How do you grip a surface that is oily in one stretch and strongly charged in the next? This site on the DUF218 domain-containing protein from Corynebacterium sp. 13CS0277 runs along a helix bearing aliphatic and aromatic side chains, with a cluster of arginines at one end. Covering nonpolar groups is generally favorable, but covering a charge costs energy unless something replaces the water around it.

Target sequence: MRPLVILGCKTEGHRPGPALERRLKAALPYALDGRVVVVSGRDEAPIMADWLIARGVDPQHIRQDNRATSTNENLENSLHLATPPWLVVTSDFHAPRVKMWAAHHSLDVEVLTAPTPKRRIPVLYGREILAVVHSTARMAWRRYRRERE

Starting binder, an 80-residue miniprotein: SFFPFFKSSSDFKSFVFAVMYISRFLQLVIMYFELYNLKKELKEYDENNDDDDDDDKRETLKEDLKDAANDFSELLRDLA

Predicted structure:
Amino acid sequence: MRPLVILGCKTEGHRPGPALERRLKAALPYALDGRVVVVSGRDEAPIMADWLIARGVDPQHIRQDNRATSTNENLENSLHLATPPWLVVTSDFHAPRVKMWAAHHSLDVEVLTAPTPKRRIPVLYGREILAVVHSTARMAWRRYRRERE
Amino acid sequence: SFFPFFKSSSDFKSFVFAVMYISRFLQLVIMYFELYNLKKELKEYDENNDDDDDDDKRETLKEDLKDAANDFSELLRDLA
Repeated sequence: MRPLVILGCKTEGHRPGPALERRLKAALPYALDGRVVVVSGRDEAPIMADWLIARGVDPQHIRQDNRATSTNENLENSLHLATPPWLVVTSDFHAPRVKMWAAHHSLDVEVLTAPTPKRRIPVLYGREILAVVHSTARMAWRRYRRERE
Repeated sequence: SFFPFFKSSSDFKSFVFAVMYISRFLQLVIMYFELYNLKKELKEYDENNDDDDDDDKRETLKEDLKDAANDFSELLRDLA
């Protein structure tokens, strides 16, 4: 079975924030199949793991990346925890950037999406477009720097 | 070369960092306006609706405001 990789986002104290809870709910049917489950995000991964365990996911199948602070790091760090191909869970507006970084690393992933509240769709998609512009520039800079090494 | 328009590495670095900085600034602007509009909408809802029969709409606004506030705070941290 393909490992399930759940990308973290904002928490509220010791609980998932609304967006993270939506991701976890979308992921839960796949996490209960007995596959390896990777939860990724600094200070988010333990909260995600606890949420899944409380809902019946076997703790022995959960692997945590508690260091990642970006989409790139989520993918890089998850490579140490599970072998592709992966099922990756994220919010629908974020999926293009996840696919972009996965392609950058030649990772075989299928992206599963959690829905976004309709009121927030225009802003979140607009923010994501700007984030893609930023990521493209960052990738270009990283490539330029490597040519100088 | 991936960017043949540039005569020097200094020009390329300046362009790339300008794009990165401007995109982050625009994200902040969009998120600030979202926060402002959500706060305003919640205030107007509370001022114009004296009955209690639509608690679901108010709670949805509060949840969206909480999401937006978390997003704004996270972007501010990334800039620091």

Every structure here is a computed model, and every binding outcome is a prediction drawn from such models, not a measurement.

The binder's first helix lies along the target from Tyr144 back to Arg119. Its second helix faces the target's Arg119, Arg120 and Arg127, along with the stretch from Lys10 to Arg22. Each variant changes the best binder so far, which we call the template.

We begin with E41Y/E63Y/D67F. The binder's Glu41, on the first helix, forms a salt bridge with target Arg119. On the second, Glu63 and Asp67 pair with target Arg22 and touch Pro18, and Asp67 also meets Arg120. Note that these changes are expected to weaken the complex, so the starting design stays the template. Tyr41 finds no steady partner, while Tyr63 and Phe67 settle around the target's Gly17 and Pro18. The binder's Asp71 also loses its bridge to target Arg120. The new aromatic packing probably fails to repay the lost charge pairing.

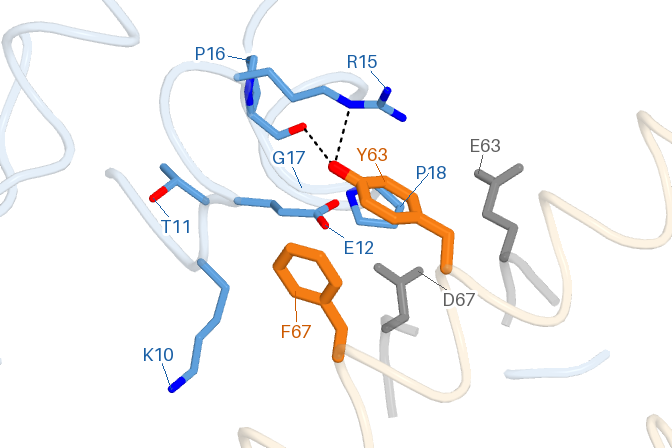
D67F and E63Y near target Lys10, Glu12, Arg15 and Pro18, with old side chains in gray, new ones in orange and target residues in blue. In every panel, a dashed line is a polar contact in that particular model; the text counts only contacts that most of the models share.

R24Q/L26K/Q27E alters the middle of the first helix. Here Arg24 rests on target His134 and Leu26 on target Leu130, while Gln27 touches the target's Leu130 and Ala131 and hydrogen-bonds to its Arg127 backbone. Under these changes, predicted affinity goes down sharply, and the template stands. The variant cannot be placed reliably on the target, so there are no new contacts to read. Putting charges beside the nonpolar Leu130 is one plausible cause.

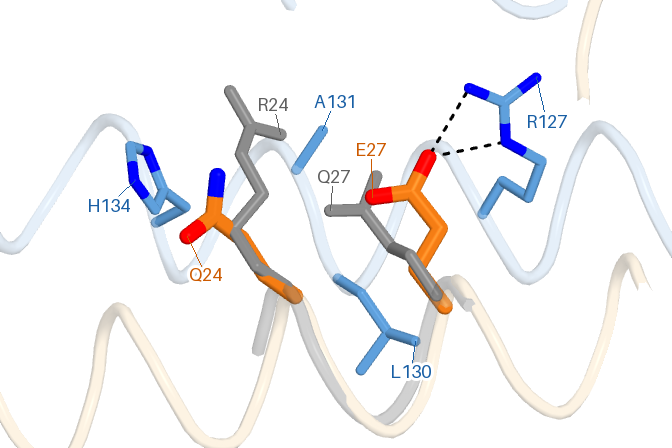
Q27E and R24Q with target Arg127, Leu130, Ala131 and His134.

F3N/R24K/M31L changes the binder's Phe3, a loop residue against target Ala140, together with Arg24 and Met31, which lie on target His134 and Arg127 respectively. This variant's predicted affinity probably rises above the template's, and it becomes the new template. Asn3 makes no lasting contact, while Lys24 and Leu31 keep their predecessors' partners. The hydrogen bond from binder Gln27 moves from the backbone of Arg127 to its side chain. Leucine may fit there with less loss of flexibility than methionine, but no single change can take the credit.

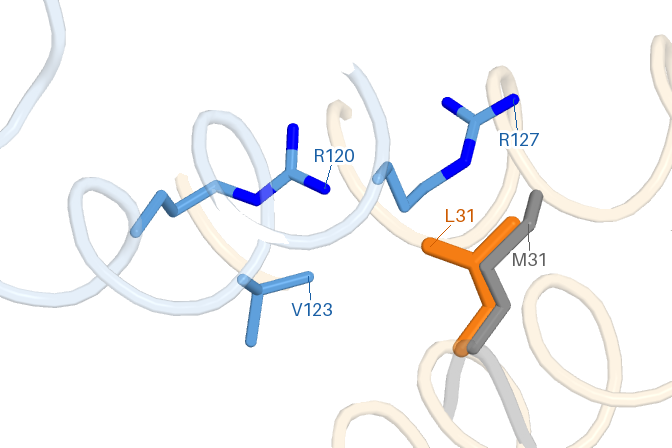
M31L with target Arg120, Val123 and Arg127.

M20H/L31N/D67R spans both helices. The binder's Met20 lies against target His134 and Arg138, and Leu31 against Arg127. Its Asp67 pairs with target Arg22, touches Pro18 and Arg120, and hydrogen-bonds to the Ala19 backbone. Introduce these changes and you get a steep decline in predicted binding, so none is kept. No dependable arrangement of the complex emerges. An arginine facing arginines would plausibly be repelled, though the other changes may contribute.

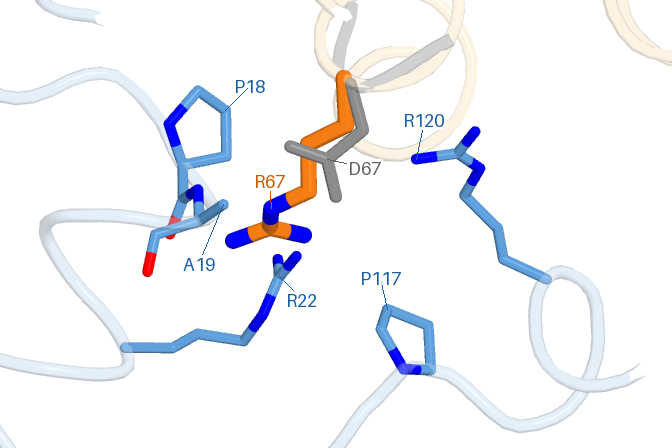
D67R laid onto the template's pose, with target Pro18, Ala19, Arg22 and Arg120.

M20G alone removes the binder side chain that lies on target His134 and Arg138. This is expected to strengthen the complex, and the change is carried forward. Gly20 only grazes His134, but binder Val16 now reaches Arg138, and Val19 shifts from target Ala137 to Val133 and His134. The binder's Ser9 and Phe17 let go of target Tyr144 and Trp141 respectively. Glycine usually destabilizes a helix, so the gain suggests that removing bulk lets the neighbors seat better.

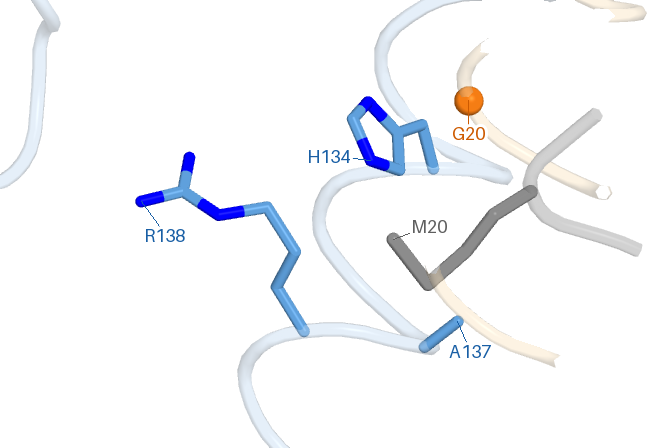
M20G with target His134, Ala137 and Arg138.

I30N/D71G replaces the binder's Ile30, which touches target Val123, and Asp71, which bridges target Arg120 and Arg127. Under this pair, computed affinity falls a long way, and the template is retained. The model gives no trustworthy placement. Asparagine is a poor substitute in a nonpolar contact, and glycine gives up both charge and helix stability, so either could be responsible.

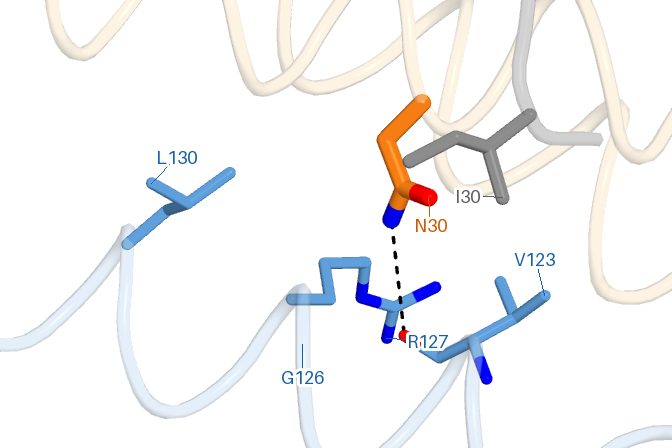
I30N with target Val123, Gly126, Arg127 and Leu130.

I30L/N70S again changes Ile30, beside target Val123, and adds the second helix's Asn70, which touches target Lys10 and hydrogen-bonds to Glu12. The variant's modelled affinity probably climbs above the template's, and it takes over that role. Leu30 lies against target Gly126 and Arg127, while Ser70 keeps only the Lys10 contact. Binder Thr60 gains a hydrogen bond to target Arg119 and Asp67 a bridge to Lys10, although Glu63 loses target Arg22. Leucine may suit the space over the target's glycine, but the two changes are not tested separately.

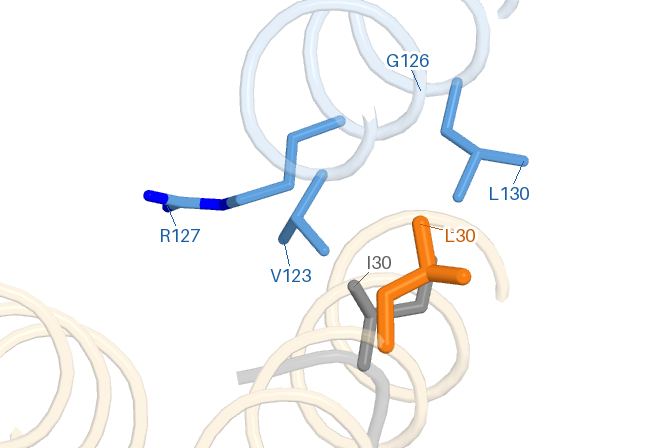
I30L with target Val123, Gly126, Arg127 and Leu130.

K13R/E41M works at opposite ends of the first helix, where Lys13 lies on target Trp141 and Glu41 pairs with target Arg119. Introduce both and you get no real shift in predicted binding, so the template stays. Arg13 still covers the tryptophan ring, as either long basic side chain can. Met41 has no stable partner, which suggests that the outlying salt bridge contributes little.

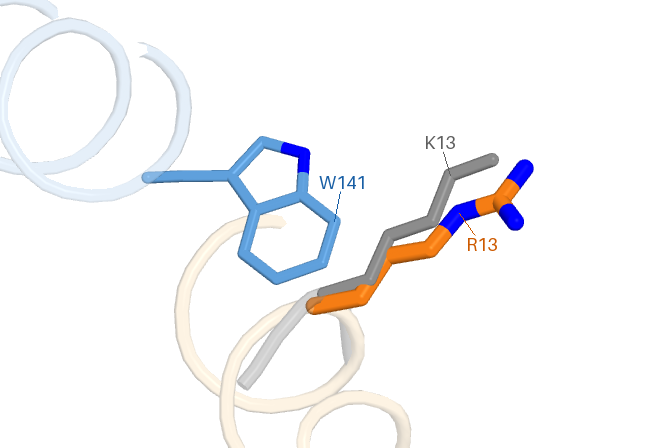
K13R with target Trp141.

S9P changes a serine near the start of the first helix that touches target Trp141. Note that it is expected to leave the complex about as strong as before, and it is not adopted. Pro9 touches target Tyr144 instead. Proline is probably tolerated because the first turn of a helix does not need its backbone amides as internal hydrogen-bond donors.

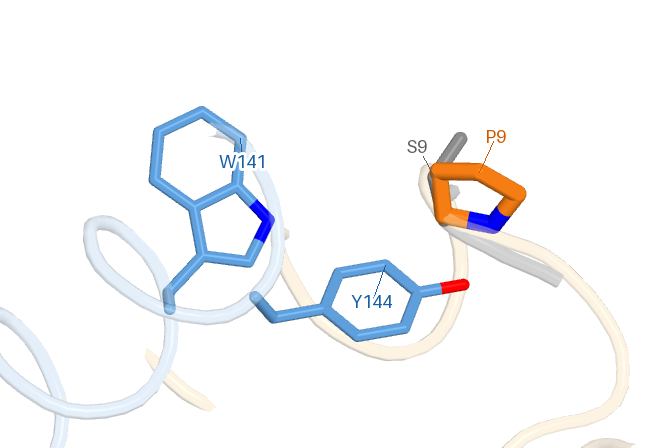
S9P with target Trp141 and Tyr144.

F12Y/D67G/A68K involves the binder's Phe12, nestled among target Ala140, Trp141 and Tyr144. It also changes Asp67, now paired with target Lys10 and Arg120, and Ala68, which just brushes Arg120. Under these changes, predicted affinity drops steeply, and the template remains. With no reliable model of the complex, we can only infer a cause. Removing an acid and adding a base beside positive target residues looks unfavorable, and the tyrosine hydroxyl may also be hard to accommodate.

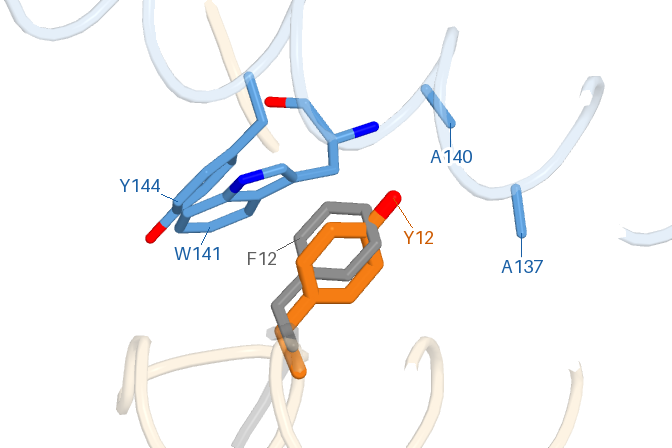
F12Y laid onto the template's pose, with target Ala137, Ala140, Trp141 and Tyr144.

S23W replaces a serine midway along the first helix that touches target Leu130 and hydrogen-bonds to its backbone. This variant's predicted affinity probably sinks far below the template's, and it is set aside. Trp23 reaches target Leu130, Val133 and His134, but without the hydrogen bond. Farther along, binder Phe12 loses target Ala140 and Tyr144, and Lys13 loses Trp141. The large ring seems to act as a wedge, gaining local contacts while lifting the end of the helix.

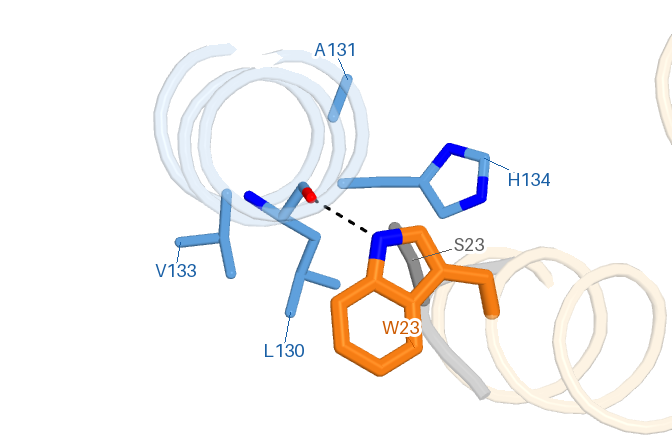
S23W with target Leu130, Ala131, Val133 and His134.

S70M lengthens a second-helix residue that touches only target Lys10. Make this change and computed binding hardly shifts, so Ser70 stays. Met70 spreads across the target's Lys10, Thr11, Glu12, Gly17 and Pro18, and binder Asp67 gains a bridge to target Arg22. The added contacts do not explain the flat result, a reminder that more contact need not mean a better design.

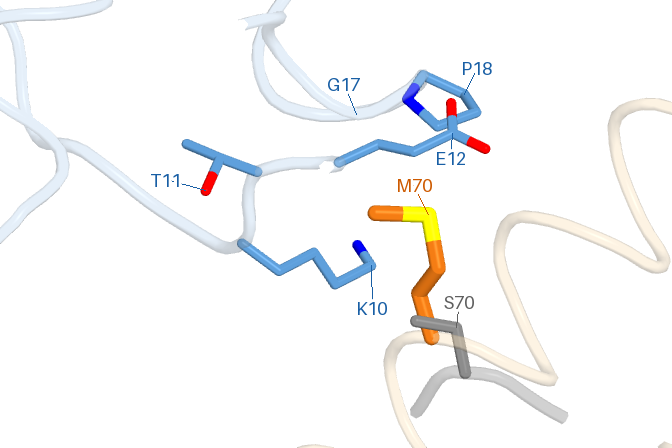
S70M with target Lys10, Thr11, Glu12, Gly17 and Pro18.

In S9P/L61I/A69Q, the binder's Ser9 starts against target Trp141 and Leu61 against target Arg119, while Ala69 has no regular partner. The set is expected to leave the strength of the complex essentially unchanged, and the template is kept. Pro9 touches target Trp141 and Tyr144, Ile61 stays on Arg119, and Gln69 remains unengaged. Presumably little changes because the existing contacts survive.

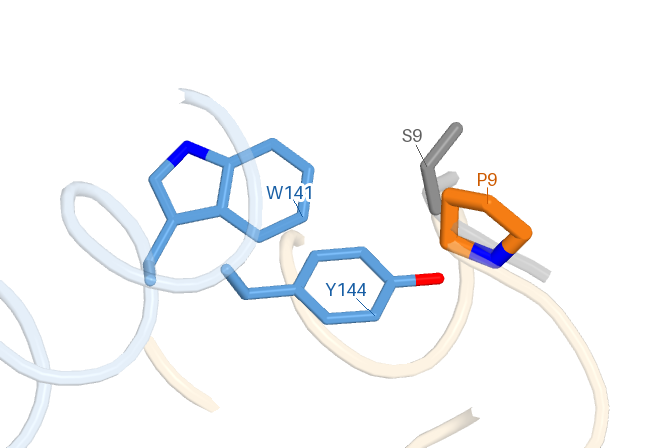
S9P, within the triple variant, with target Trp141 and Tyr144.

F12L/E41W/D64W changes the binder's Phe12, against target Ala140, Trp141 and Tyr144, and two acids paired with target Arg119, of which Asp64 also touches Arg120. Under this combination, modelled affinity goes down heavily, and nothing carries forward. Leu12 no longer reaches Ala140, and Trp41 finds no steady contact. Trp64 lies on both arginines without a salt bridge, and binder Thr60 loses its hydrogen bond to Arg119. Reduced packing at one end and lost polar contacts at the other may both matter.

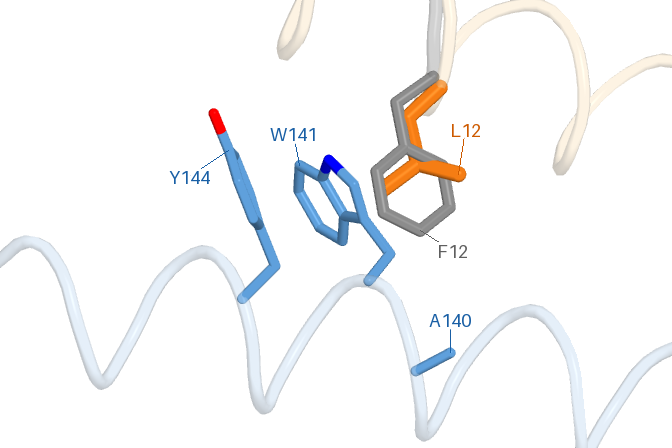
F12L with target Ala140, Trp141 and Tyr144.

S23F/T60D replaces the binder's Ser23, hydrogen-bonded to the backbone of target Leu130, and Thr60, hydrogen-bonded to target Arg119. The variant's computed affinity probably falls well below that of the template, which stays. Phe23 touches target Leu130 and Val133, while Asp60 scarcely reaches Arg119 despite its opposite charge. Binder Phe12 again loses target Ala140 and Tyr144. That echo of S23W points toward crowding at position 23, though T60D may share the blame.

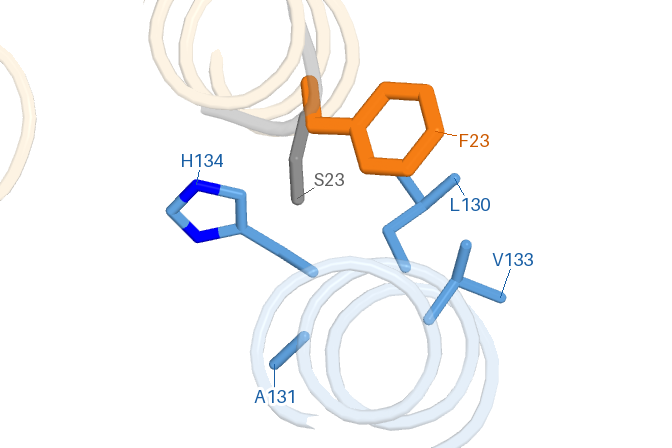
S23F with target Leu130, Ala131, Val133 and His134.

S23T adds a methyl group to the same serine beside target Leu130. Introduce it and you get no appreciable shift in predicted binding, so serine is retained. Thr23 touches target Leu130 and Val133 but lacks the backbone hydrogen bond. Taken with the aromatic variants, this suggests that small size matters more here than that bond.

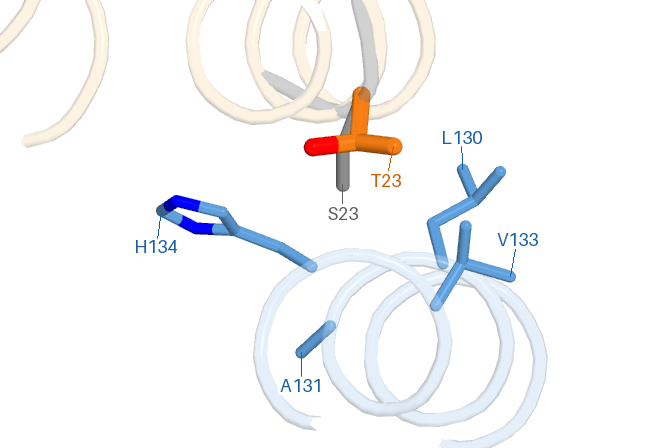
S23T with target Leu130, Ala131, Val133 and His134.

The best design overall carries F3N/M20G/R24K/I30L/M31L/N70S. Its interface is modelled with confidence, and it is predicted to bind far better than the starting design.

Final sequence: SFNPFFKSSSDFKSFVFAVGYISKFLQLVLLYFELYNLKKELKEYDENNDDDDDDDKRETLKEDLKDAASDFSELLRDLA

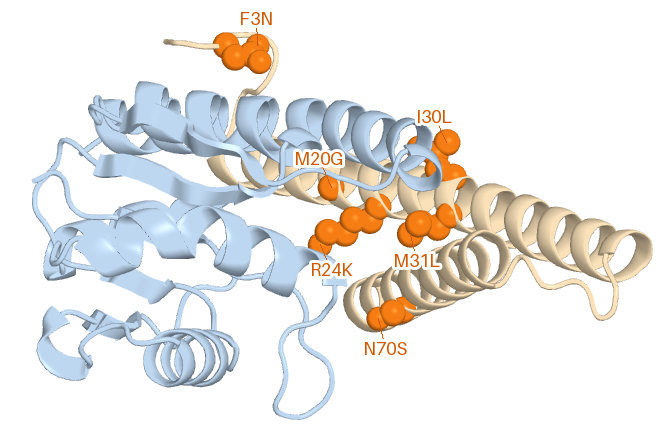
The whole final complex, with the target in pale blue, the binder in pale orange and side chains that differ from the start as orange spheres.

The predictions favor a binder whose first helix fits closely along the target helix. That means phenylalanine at position 12 against target Ala140, Trp141 and Tyr144, valines at 16 and 19, and leucines at 26, 30 and 31 over the target stretch from Val123 to Leu130, with binder Gln27 hydrogen-bonding to target Arg127. The clearest evidence, from single changes, favors small residues between these groups: glycine at 20, and serine or threonine at 23.

At the charged end, the favored design keeps acids at binder positions 34, 64, 67 and 71, facing the cluster of target Lys10, Arg119, Arg120 and Arg127. Support for these acids and for the nonpolar anchors comes from modelled contacts and combined changes, so their individual worth is less certain. Binder positions 9, 13, 41, 61, 69 and 70 appear more forgiving. The predictions argue against bulky rings at 23, polar or charged replacements for the central leucines, and removing or reversing the second helix's negative charges where they meet the target's basic residues.